# Mutating a nanobody against a Pseudomonadota GTP-binding protein

The target was a GTP-binding protein from Pseudomonadota, possibly just one domain of it: MNIEHHDLIHELPEHRERIHQLLTSNTHFSRLFDEYHQVTKEVERLEGLGMPVTDESISTMKGTRLKLKDELYAMIQHS

The starting nanobody was: QVQLQESGGGSVQAGGSLKLSCAASGRTLSDLSVGWFRQAPGQDREFVATITRLGITVYADSVKGRFTISRDNAKNTGYLQMNSLKPEDTAVYYCAAGRRLFLPREGDVDYWGQGTQVTVSS

Predicted complex (target, then binder):
Amino acid sequence: MNIEHHDLIHELPEHRERIHQLLTSNTHFSRLFDEYHQVTKEVERLEGLGMPVTDESISTMKGTRLKLKDELYAMIQHS
Amino acid sequence: QVQLQESGGGSVQAGGSLKLSCAASGRTLSDLSVGWFRQAPGQDREFVATITRLGITVYADSVKGRFTISRDNAKNTGYLQMNSLKPEDTAVYYCAAGRRLFLPREGDVDYWGQGTQVTVSS
């Protein structure tokens, strides 16, 4: 069973070492990283299942994912 | 290990409003997503809304713009504000909670309340 947080690492491979450092040293970063992973997996699951939810709801989830990614990226760049 | 108890149900005229509450005991809701489902007689249980542990809200098409889900983790309680109610909203409303981020189907729900009746007459 693979429980690693690899979605953002896969998207930003050039920052792999910095991400690992932050995951072990910064609790806020670790929490946001986990939230990004969870939102990403759930968006993919809901899209694959054809859920009876509004397009607006799906768009909100994707917007949340992007907002989390932007926050994580800022921490990677400036921490 | 979580007990969910709904309240706030009742009868109301079409166009009216009701606010449902879902009080949790045995475990804090802060690590769980909270949702609402409803079941009209002779129908399958239908997704209404989810508010995730991250605060993201998701609504069924049938209630968009009329219902607002919320939560108060300090009071260990979820809420469903129902405005502009229609006779087709008549159902037993069930509080739901679970470890998945989104609770769009019965199979995603870990904990159920016992239900509260909402009747909308016109």
């Amino acid at each position: 069973m693979n429980i690693e947080h690899h979605d953002l690492i896969h998207e930003l491979p050039e920052h792999r070492e910095r991400i690992h450092q932050l995951l072990t040293s910064n609790t806020h970063f670790s929490r946001l990283f986990d939230e990004y992973h969870q939102v990403t997996k759930e968006v993919e699951r809901l899209e694959g299942l054809g859920m009876p939810v509004t397009d607006e709801s799906i768009s909100t989830m994707k917007g949340t994912r992007l907002k989390l990614k932007d926050e994580l990226y800022a921490m990677i760049q400036h921490s | 290990q979580v007990q969910l108890q709904e309240s706030g149900g009742g009868s109301v005229q079409a166009g009216g409003s009701l606010k449902l509450s879902c009080a949790a005991s045995g475990r804090t809701l802060s690590d769980l997503s909270v949702g609402w489902f409803r079941q009209a007689p002779g129908q399958d249980r239908e997704f209404v809304a989810t508010i995730t542990r991250l605060g993201i809200t998701v609504y069924a098409d049938s209630v968009k713009g009329r219902f607002t889900i919320s939560r108060d983790n300090a009071k260990n309680t979820g809420y469903l504000q129902m405005n502009s109610l229609k006779p087709e909203d008549t159902a037993v409303y069930y509080c739901a909670a679970g470890r998945r981020l989104f609770l769009p189907r019965e199979g995603d729900v870990d904990y159920w309340g016992q239900g509260t009746q909402v009747t909308v007459s016109s």

The site combined a helical surface with a loop. On the target's helices, charged and polar residues such as R31, E35, Q38, E42 and R45 lay alongside the nonpolar V39, L46 and M61, while the loop supplied M51, P52, V53 and T54.

Nothing here was measured: all structures and effects on binding were computed. Numbering runs sequentially along each chain, with no antibody scheme. Every mutation was in the binder, and each design was compared with the reference, meaning the best design up to that point. The first reference was the starting nanobody, which had no reliable modelled pose.

## 1. L54K and R100G

The L54K/R100G variant was predicted to bind more avidly than the reference. It acquired a credible pose, although binder K54 in CDR2 made no lasting contact and G100 in CDR3 only grazed target Q38 and E42. Those contacts did not explain the gain, and neither mutation could be credited alone. Both were carried forward.

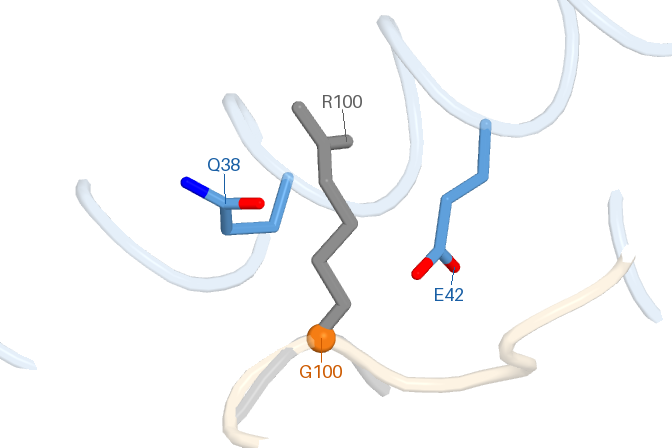
R100G near target Q38 and E42, with the old binder laid onto the new pose, the old side chain in gray, the new in orange and target residues in blue. The close-ups each come from a single predicted structure, whose polar contacts are dashed; the text goes by what most predictions agree on, which may be fewer bonds.

## 2. Y59F and F102Y

As a result of Y59F and F102Y, predicted affinity fell sharply, and the pose became unreliable. Binder Y59 had hydrogen-bonded through its backbone to target T54 and S57, which phenylalanine should also allow. Binder F102 had rested against target V39, M61 and T64, with a backbone hydrogen bond to E42. Adding a hydroxyl in that largely nonpolar patch was the likelier problem, though the pair left this unproven.

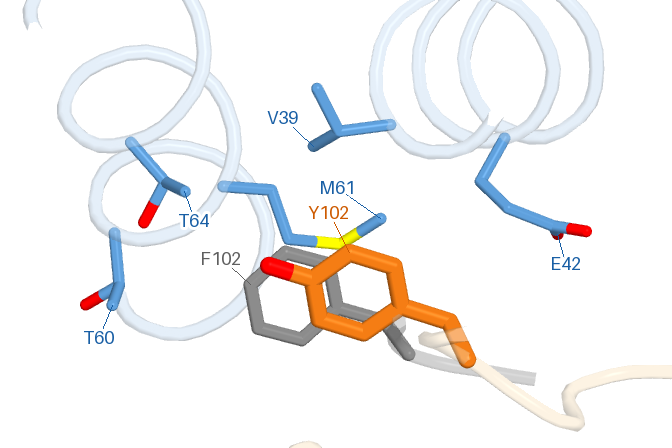
F102Y with target V39, E42, T60, M61 and T64.

## 3. P104L

The short version for P104L: much better predicted binding. Binder P104 had leaned on target E42, and leucine kept that contact while also reaching M61. Binder residues 101 to 103 lost their backbone hydrogen bonds to E42, while binder L101 gained one to target Q38 and binder D31 one to target R31. Removing proline's constraint plausibly let CDR3 settle differently, with extra nonpolar contact. This became the reference.

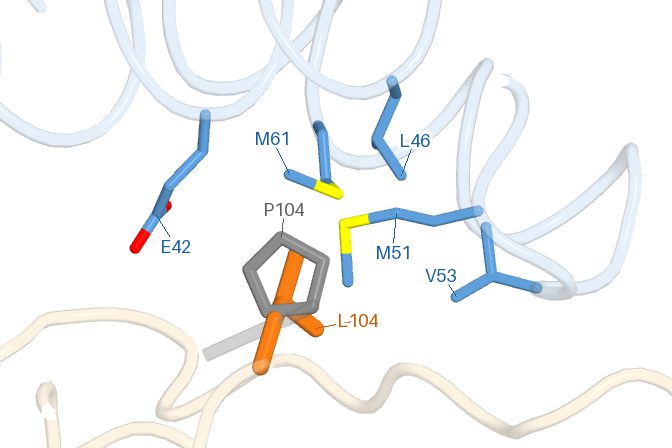
P104L with target E42, L46, M51, V53 and M61.

## 4. R105T

Under R105T, modelled affinity moved downward. Binder R105 had lain against target R45 despite their shared positive charge. Threonine removed that repulsion but only brushed target M51, and binder L101 lost contact with target E35. The long side chain's packing was apparently worth more than the charge cost.

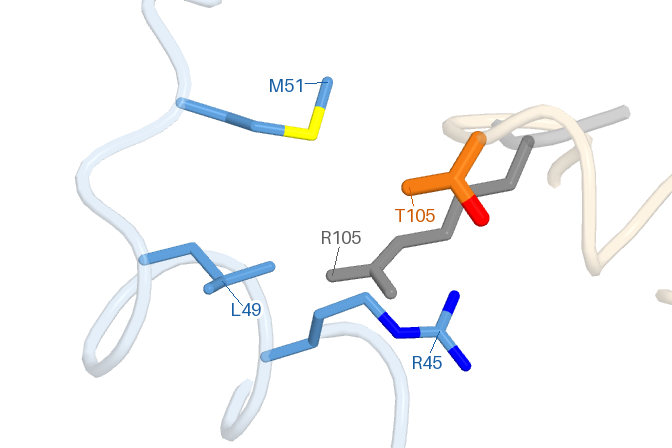
R105T with target R45, L49 and M51.

## 5. F102Q

The F102Q variant was expected to bind far less avidly than the reference. Binder F102 had covered target V39, M61 and T64, and with glutamine no dependable pose remained. This single mutation isolated the position's importance: a polar amide was presumably a poor substitute for a hydrophobic ring on that patch.

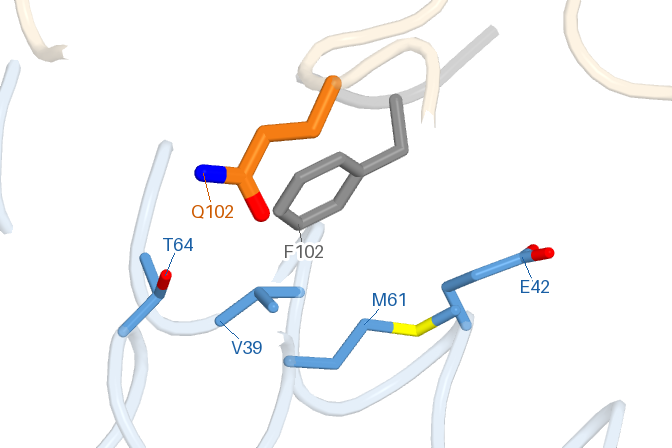
F102Q with target V39, E42, M61 and T64.

## 6. D31W and Y59H

With D31W and Y59H, predicted affinity decreased. Binder H59 kept tyrosine's backbone hydrogen bonds to target T54 and S57. In CDR1, however, W31 barely reached target R31, to which binder D31 had made a backbone hydrogen bond. Losing that bond, and a negative charge near arginine, could account for the drop, though histidine may have contributed.

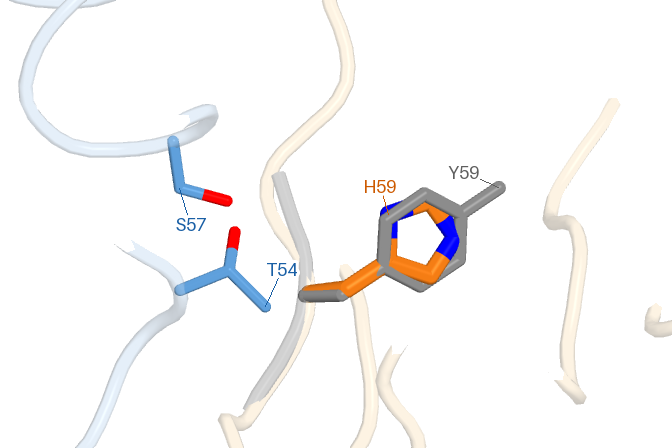
Y59H with target T54 and S57.

## 7. G100F and F102I

The short version for G100F and F102I: much worse predicted binding. The model could no longer place the binder with confidence. Binder G100 had only skimmed target Q38, while F102 had sat against target V39, M61 and T64. Branched isoleucine may have fitted that patch poorly, or the new ring at 100 may have crowded the loop.

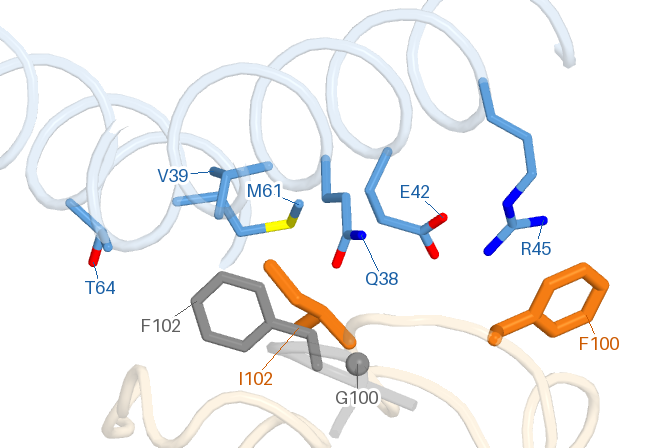
F102I and G100F with target Q38, V39, E42, R45, M61 and T64.

## 8. L104P and R105T

Under L104P and R105T, computed affinity moved downward. Proline touched target E42 and L46 but lacked leucine's contact with M61, and threonine lay against target R45 and M51. Binder L101 and F102 regained backbone hydrogen bonds to E42, and binder D108 formed a salt bridge with R45. These evidently did not offset the losses, which included binder D31's bond to target R31 and L101's contact with target E35.

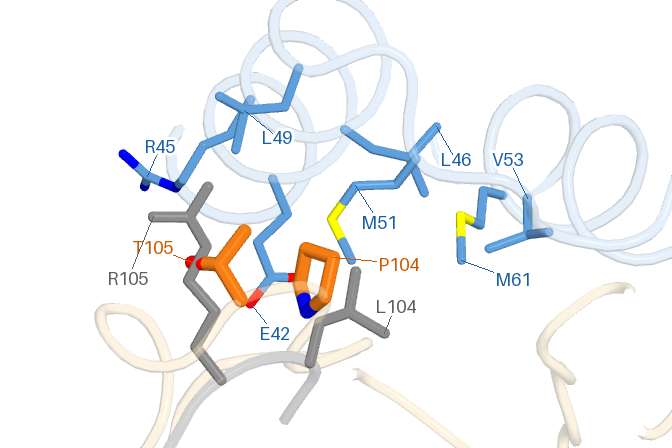
L104P and R105T with target E42, R45, L46, M51 and M61.

## 9. Y59M and G100R

The Y59M/G100R variant was predicted to bind more avidly than the reference. Binder M59 preserved the backbone bonds to target T54 and S57, and the restored R100 packed against target Q38, which glycine had hardly touched. Binder F47 shifted from target V53 to M51, L104 lost target M61, and binder D108 no longer sat near the like-charged target E42. The Q38 contact was a plausible contributor, but was not isolated. Both mutations entered the reference.

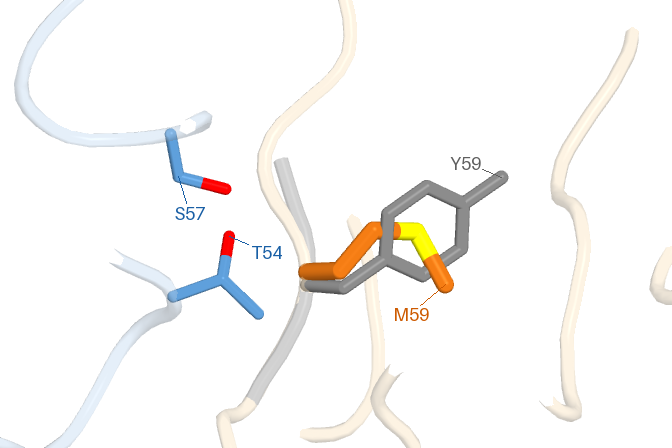
Y59M with target T54 and S57.

## 10. K54L and F102Y

As a result of K54L and F102Y, predicted affinity decreased. Binder L54 grazed target E35, where lysine had had no stable partner. Y102 kept target V39 and M61 but traded T64 for E42, and binder D31 and R53 lost their contacts with target R31. Tyrosine could thus hold a pose here, perhaps with its hydroxyl displacing the ring, but K54L could have shared the blame.

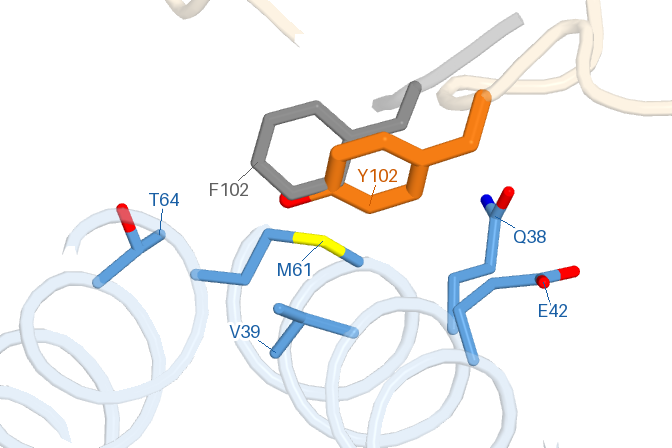
F102Y with target Q38, V39, E42, M61 and T64.

## 11. R100Y

The short version for R100Y: worse modelled binding. Tyrosine lay against target Q38 just as arginine had, and binder F47 added a contact with target V53, so the contacts did not explain the loss. Arginine's charge may have suited a surface bearing target E35 and E42, although design 1 had improved without it.

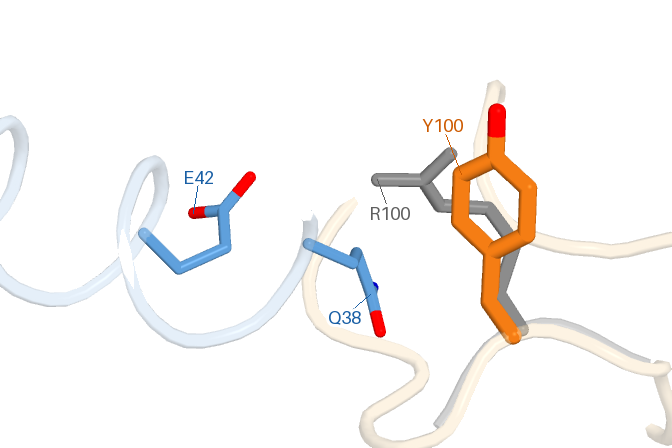
R100Y with target Q38 and E42.

## 12. K54L and D108E

Under K54L and D108E, expected affinity moved downward. Neither original residue had a persistent contact. Now binder L54 met target E35, and the longer E108 formed a salt bridge with target R45 while approaching the like-charged E42. Other CDR3 contacts appeared, but binder R100 lost target Q38, and binder D31 and R53 again lost their hold on target R31. That last change also accompanied K54L in design 10, hinting at an indirect role for lysine.

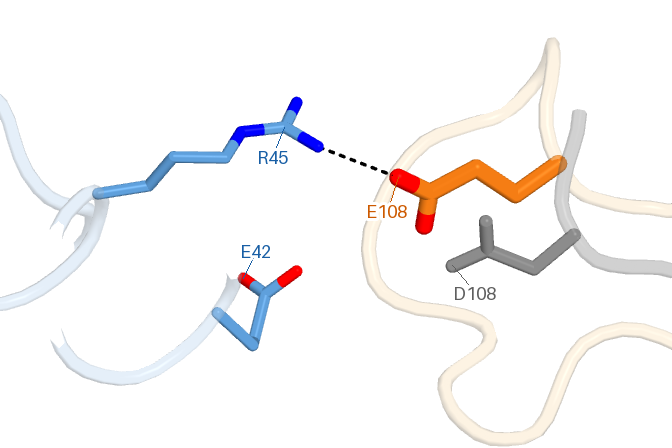
D108E with target E42 and R45.

## 13. I56S and D108E

The I56S/D108E variant was predicted to bind about as well as the reference. Binder residue 56 was only marginally in touch with target T60 and T64, whether isoleucine or serine. E108 again approached target E42, while binder K54 gained a salt bridge with target E71. Barring cancelling effects, both mutations looked tolerable, which pointed toward K54L in design 12. Neither was kept.

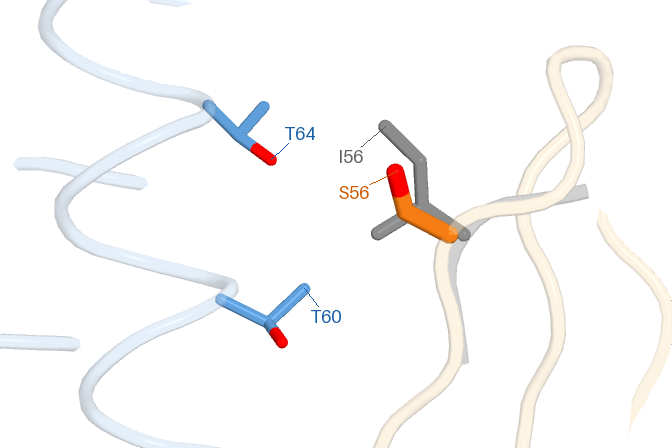
I56S with target T60 and T64.

## 14. D31Y and L104Y

With D31Y and L104Y, predicted affinity dropped steeply. Binder Y31 lost aspartate's backbone bond to target R31, and Y104 lay against target R45 and L46 instead of E42. Binder R53 lost both its packing against R31 and its salt bridge with target E35, and binder L101 also left E35. The bulky rings may have shifted the binder, though their effects could not be separated.

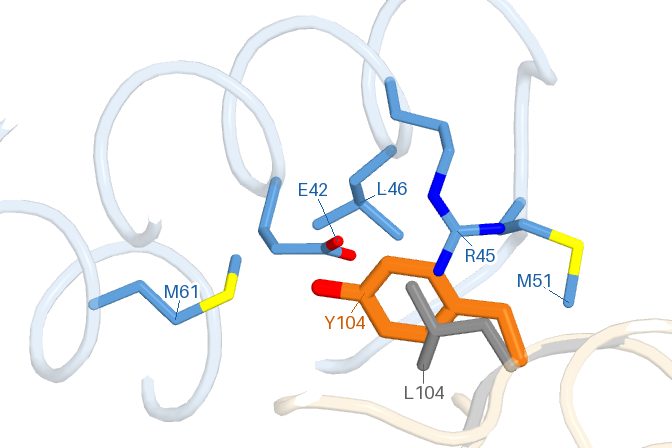
L104Y with target E42, R45, L46, M51 and M61, with the old binder laid onto the new pose.

## 15. M59F

The short version for M59F: no predicted change. The backbone hydrogen bonds to target T54 and S57 persisted, and binder F47 picked up target V53. This fitted a position working mainly through its backbone, and strengthened the suspicion against F102Y in design 2. The reference kept methionine.

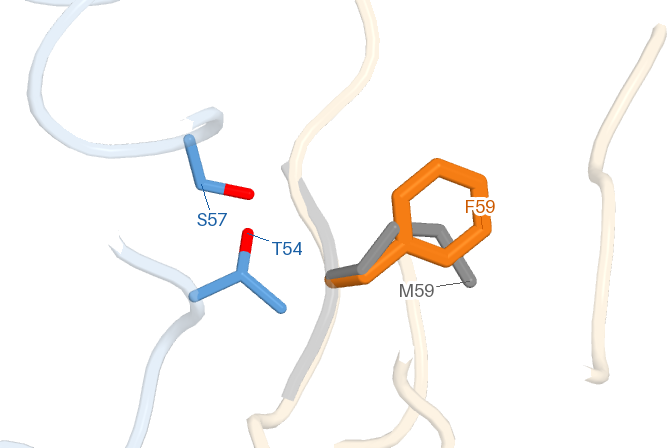
M59F with target T54 and S57.

## 16. L104P and R105T

Under L104P and R105T, modelled affinity moved far downward, and no trustworthy pose emerged. In this reference, binder L104 rested against target E42, and R105 formed a salt bridge with E42 while still near target R45. That bridge had been absent when design 8 tried the same pair, which may explain the heavier penalty here.

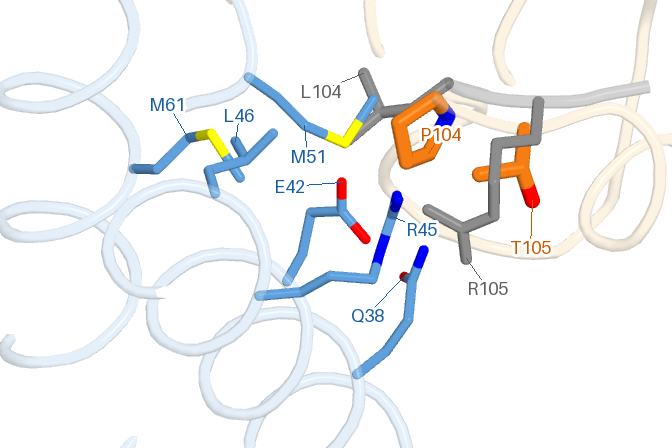
L104P and R105T with target Q38, E42, R45, L46, M51 and M61.

## 17. R53K

The R53K variant was expected to bind less avidly than the reference. Binder R53 had packed against target R31 and formed a salt bridge with E35. Lysine kept only the unfavorable proximity to R31, and binder D31's backbone bond went too. Charge alone was not enough: arginine's reach and flat guanidinium group probably let it engage both partners.

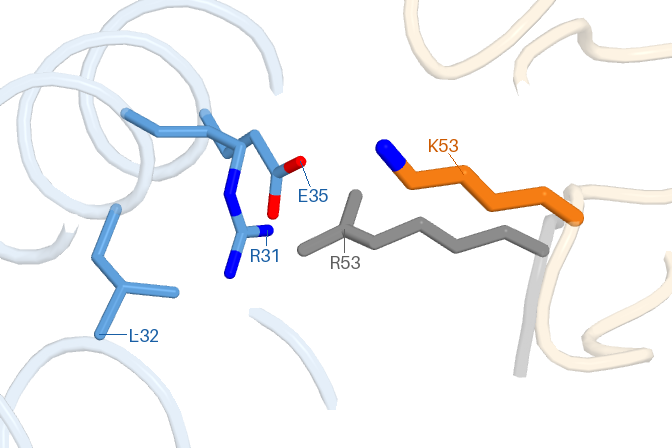
R53K with target R31, L32 and E35.

## 18. R99N and F102M

As a result of R99N and F102M, computed affinity decreased. Binder residue 99 was barely within reach of target R31 either way, and M102 touched the same target V39, M61 and T64 as phenylalanine. The contacts offered no clear explanation. Flexible methionine may have filled the patch less well than a rigid ring, but R99N could also have mattered.

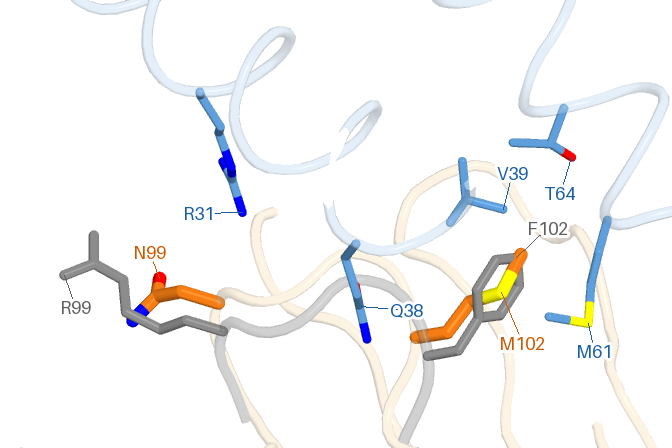
F102M and R99N with target R31, Q38, V39, M61 and T64.

## 19. L104S

The short version for L104S: much worse predicted binding. Serine replaced leucine's packing against target E42 with hydrogen bonds to E42 and R45. Binder R105 lost its salt bridge with E42, binder D108 drew near that same acid, and F47 moved from target M51 to V53. Leucine's nonpolar bulk probably helped position CDR3 in a way that hydrogen bonds could not replace.

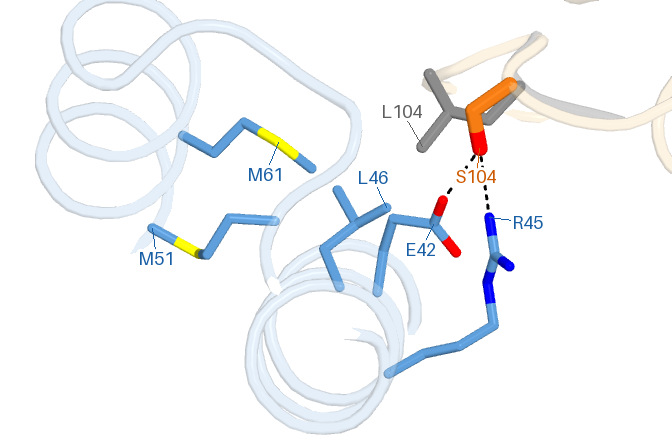
L104S with target E42, R45, L46, M51 and M61.

## What the predictions favored

The best overall was design 9, carrying L54K, Y59M and P104L, with R100 back in place. It had a confident modelled interface and was predicted to bind far better than the start: QVQLQESGGGSVQAGGSLKLSCAASGRTLSDLSVGWFRQAPGQDREFVATITRKGITVMADSVKGRFTISRDNAKNTGYLQMNSLKPEDTAVYYCAAGRRLFLLREGDVDYWGQGTQVTVSS

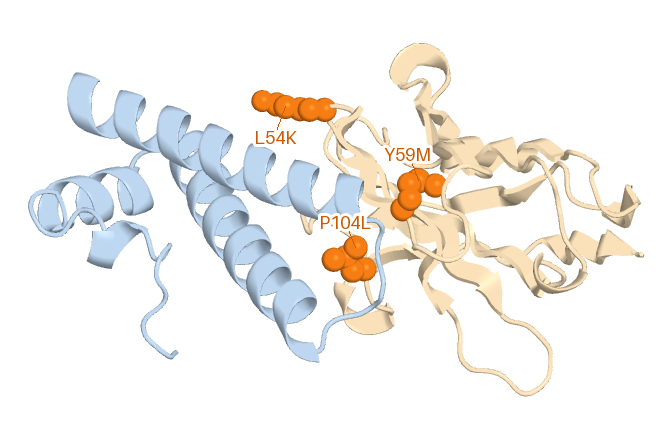
The whole final complex, with the target in pale blue, the binder in pale orange and side chains that differ from the start as orange spheres.

In CDR3, the predictions favored phenylalanine at 102 against target V39, M61 and T64, and leucine at 104 against E42. They preferred arginine at 100 beside target Q38 and at 105, where it bridged to E42. Binder L101 added contacts with target E35 and Q38.

Around target R31 and E35, they favored arginine at binder 53 and, less certainly, aspartate at 31 and lysine at 54. Binder 59 held target T54 and S57 through its backbone and accepted methionine or phenylalanine. Binder F47, V58, D61 and K64 also contacted the target's loop, but were never varied.

The substitutions to avoid were glutamine at 102, proline or serine at 104, threonine at 105, tyrosine at 100 and lysine at 53. Other replacements at 102, and large rings at 31 or 104, also fared poorly, though only in pairs. On this target, the predictions favored well-fitted nonpolar side chains flanked by arginines, and new polar contacts did not make up for disturbing them.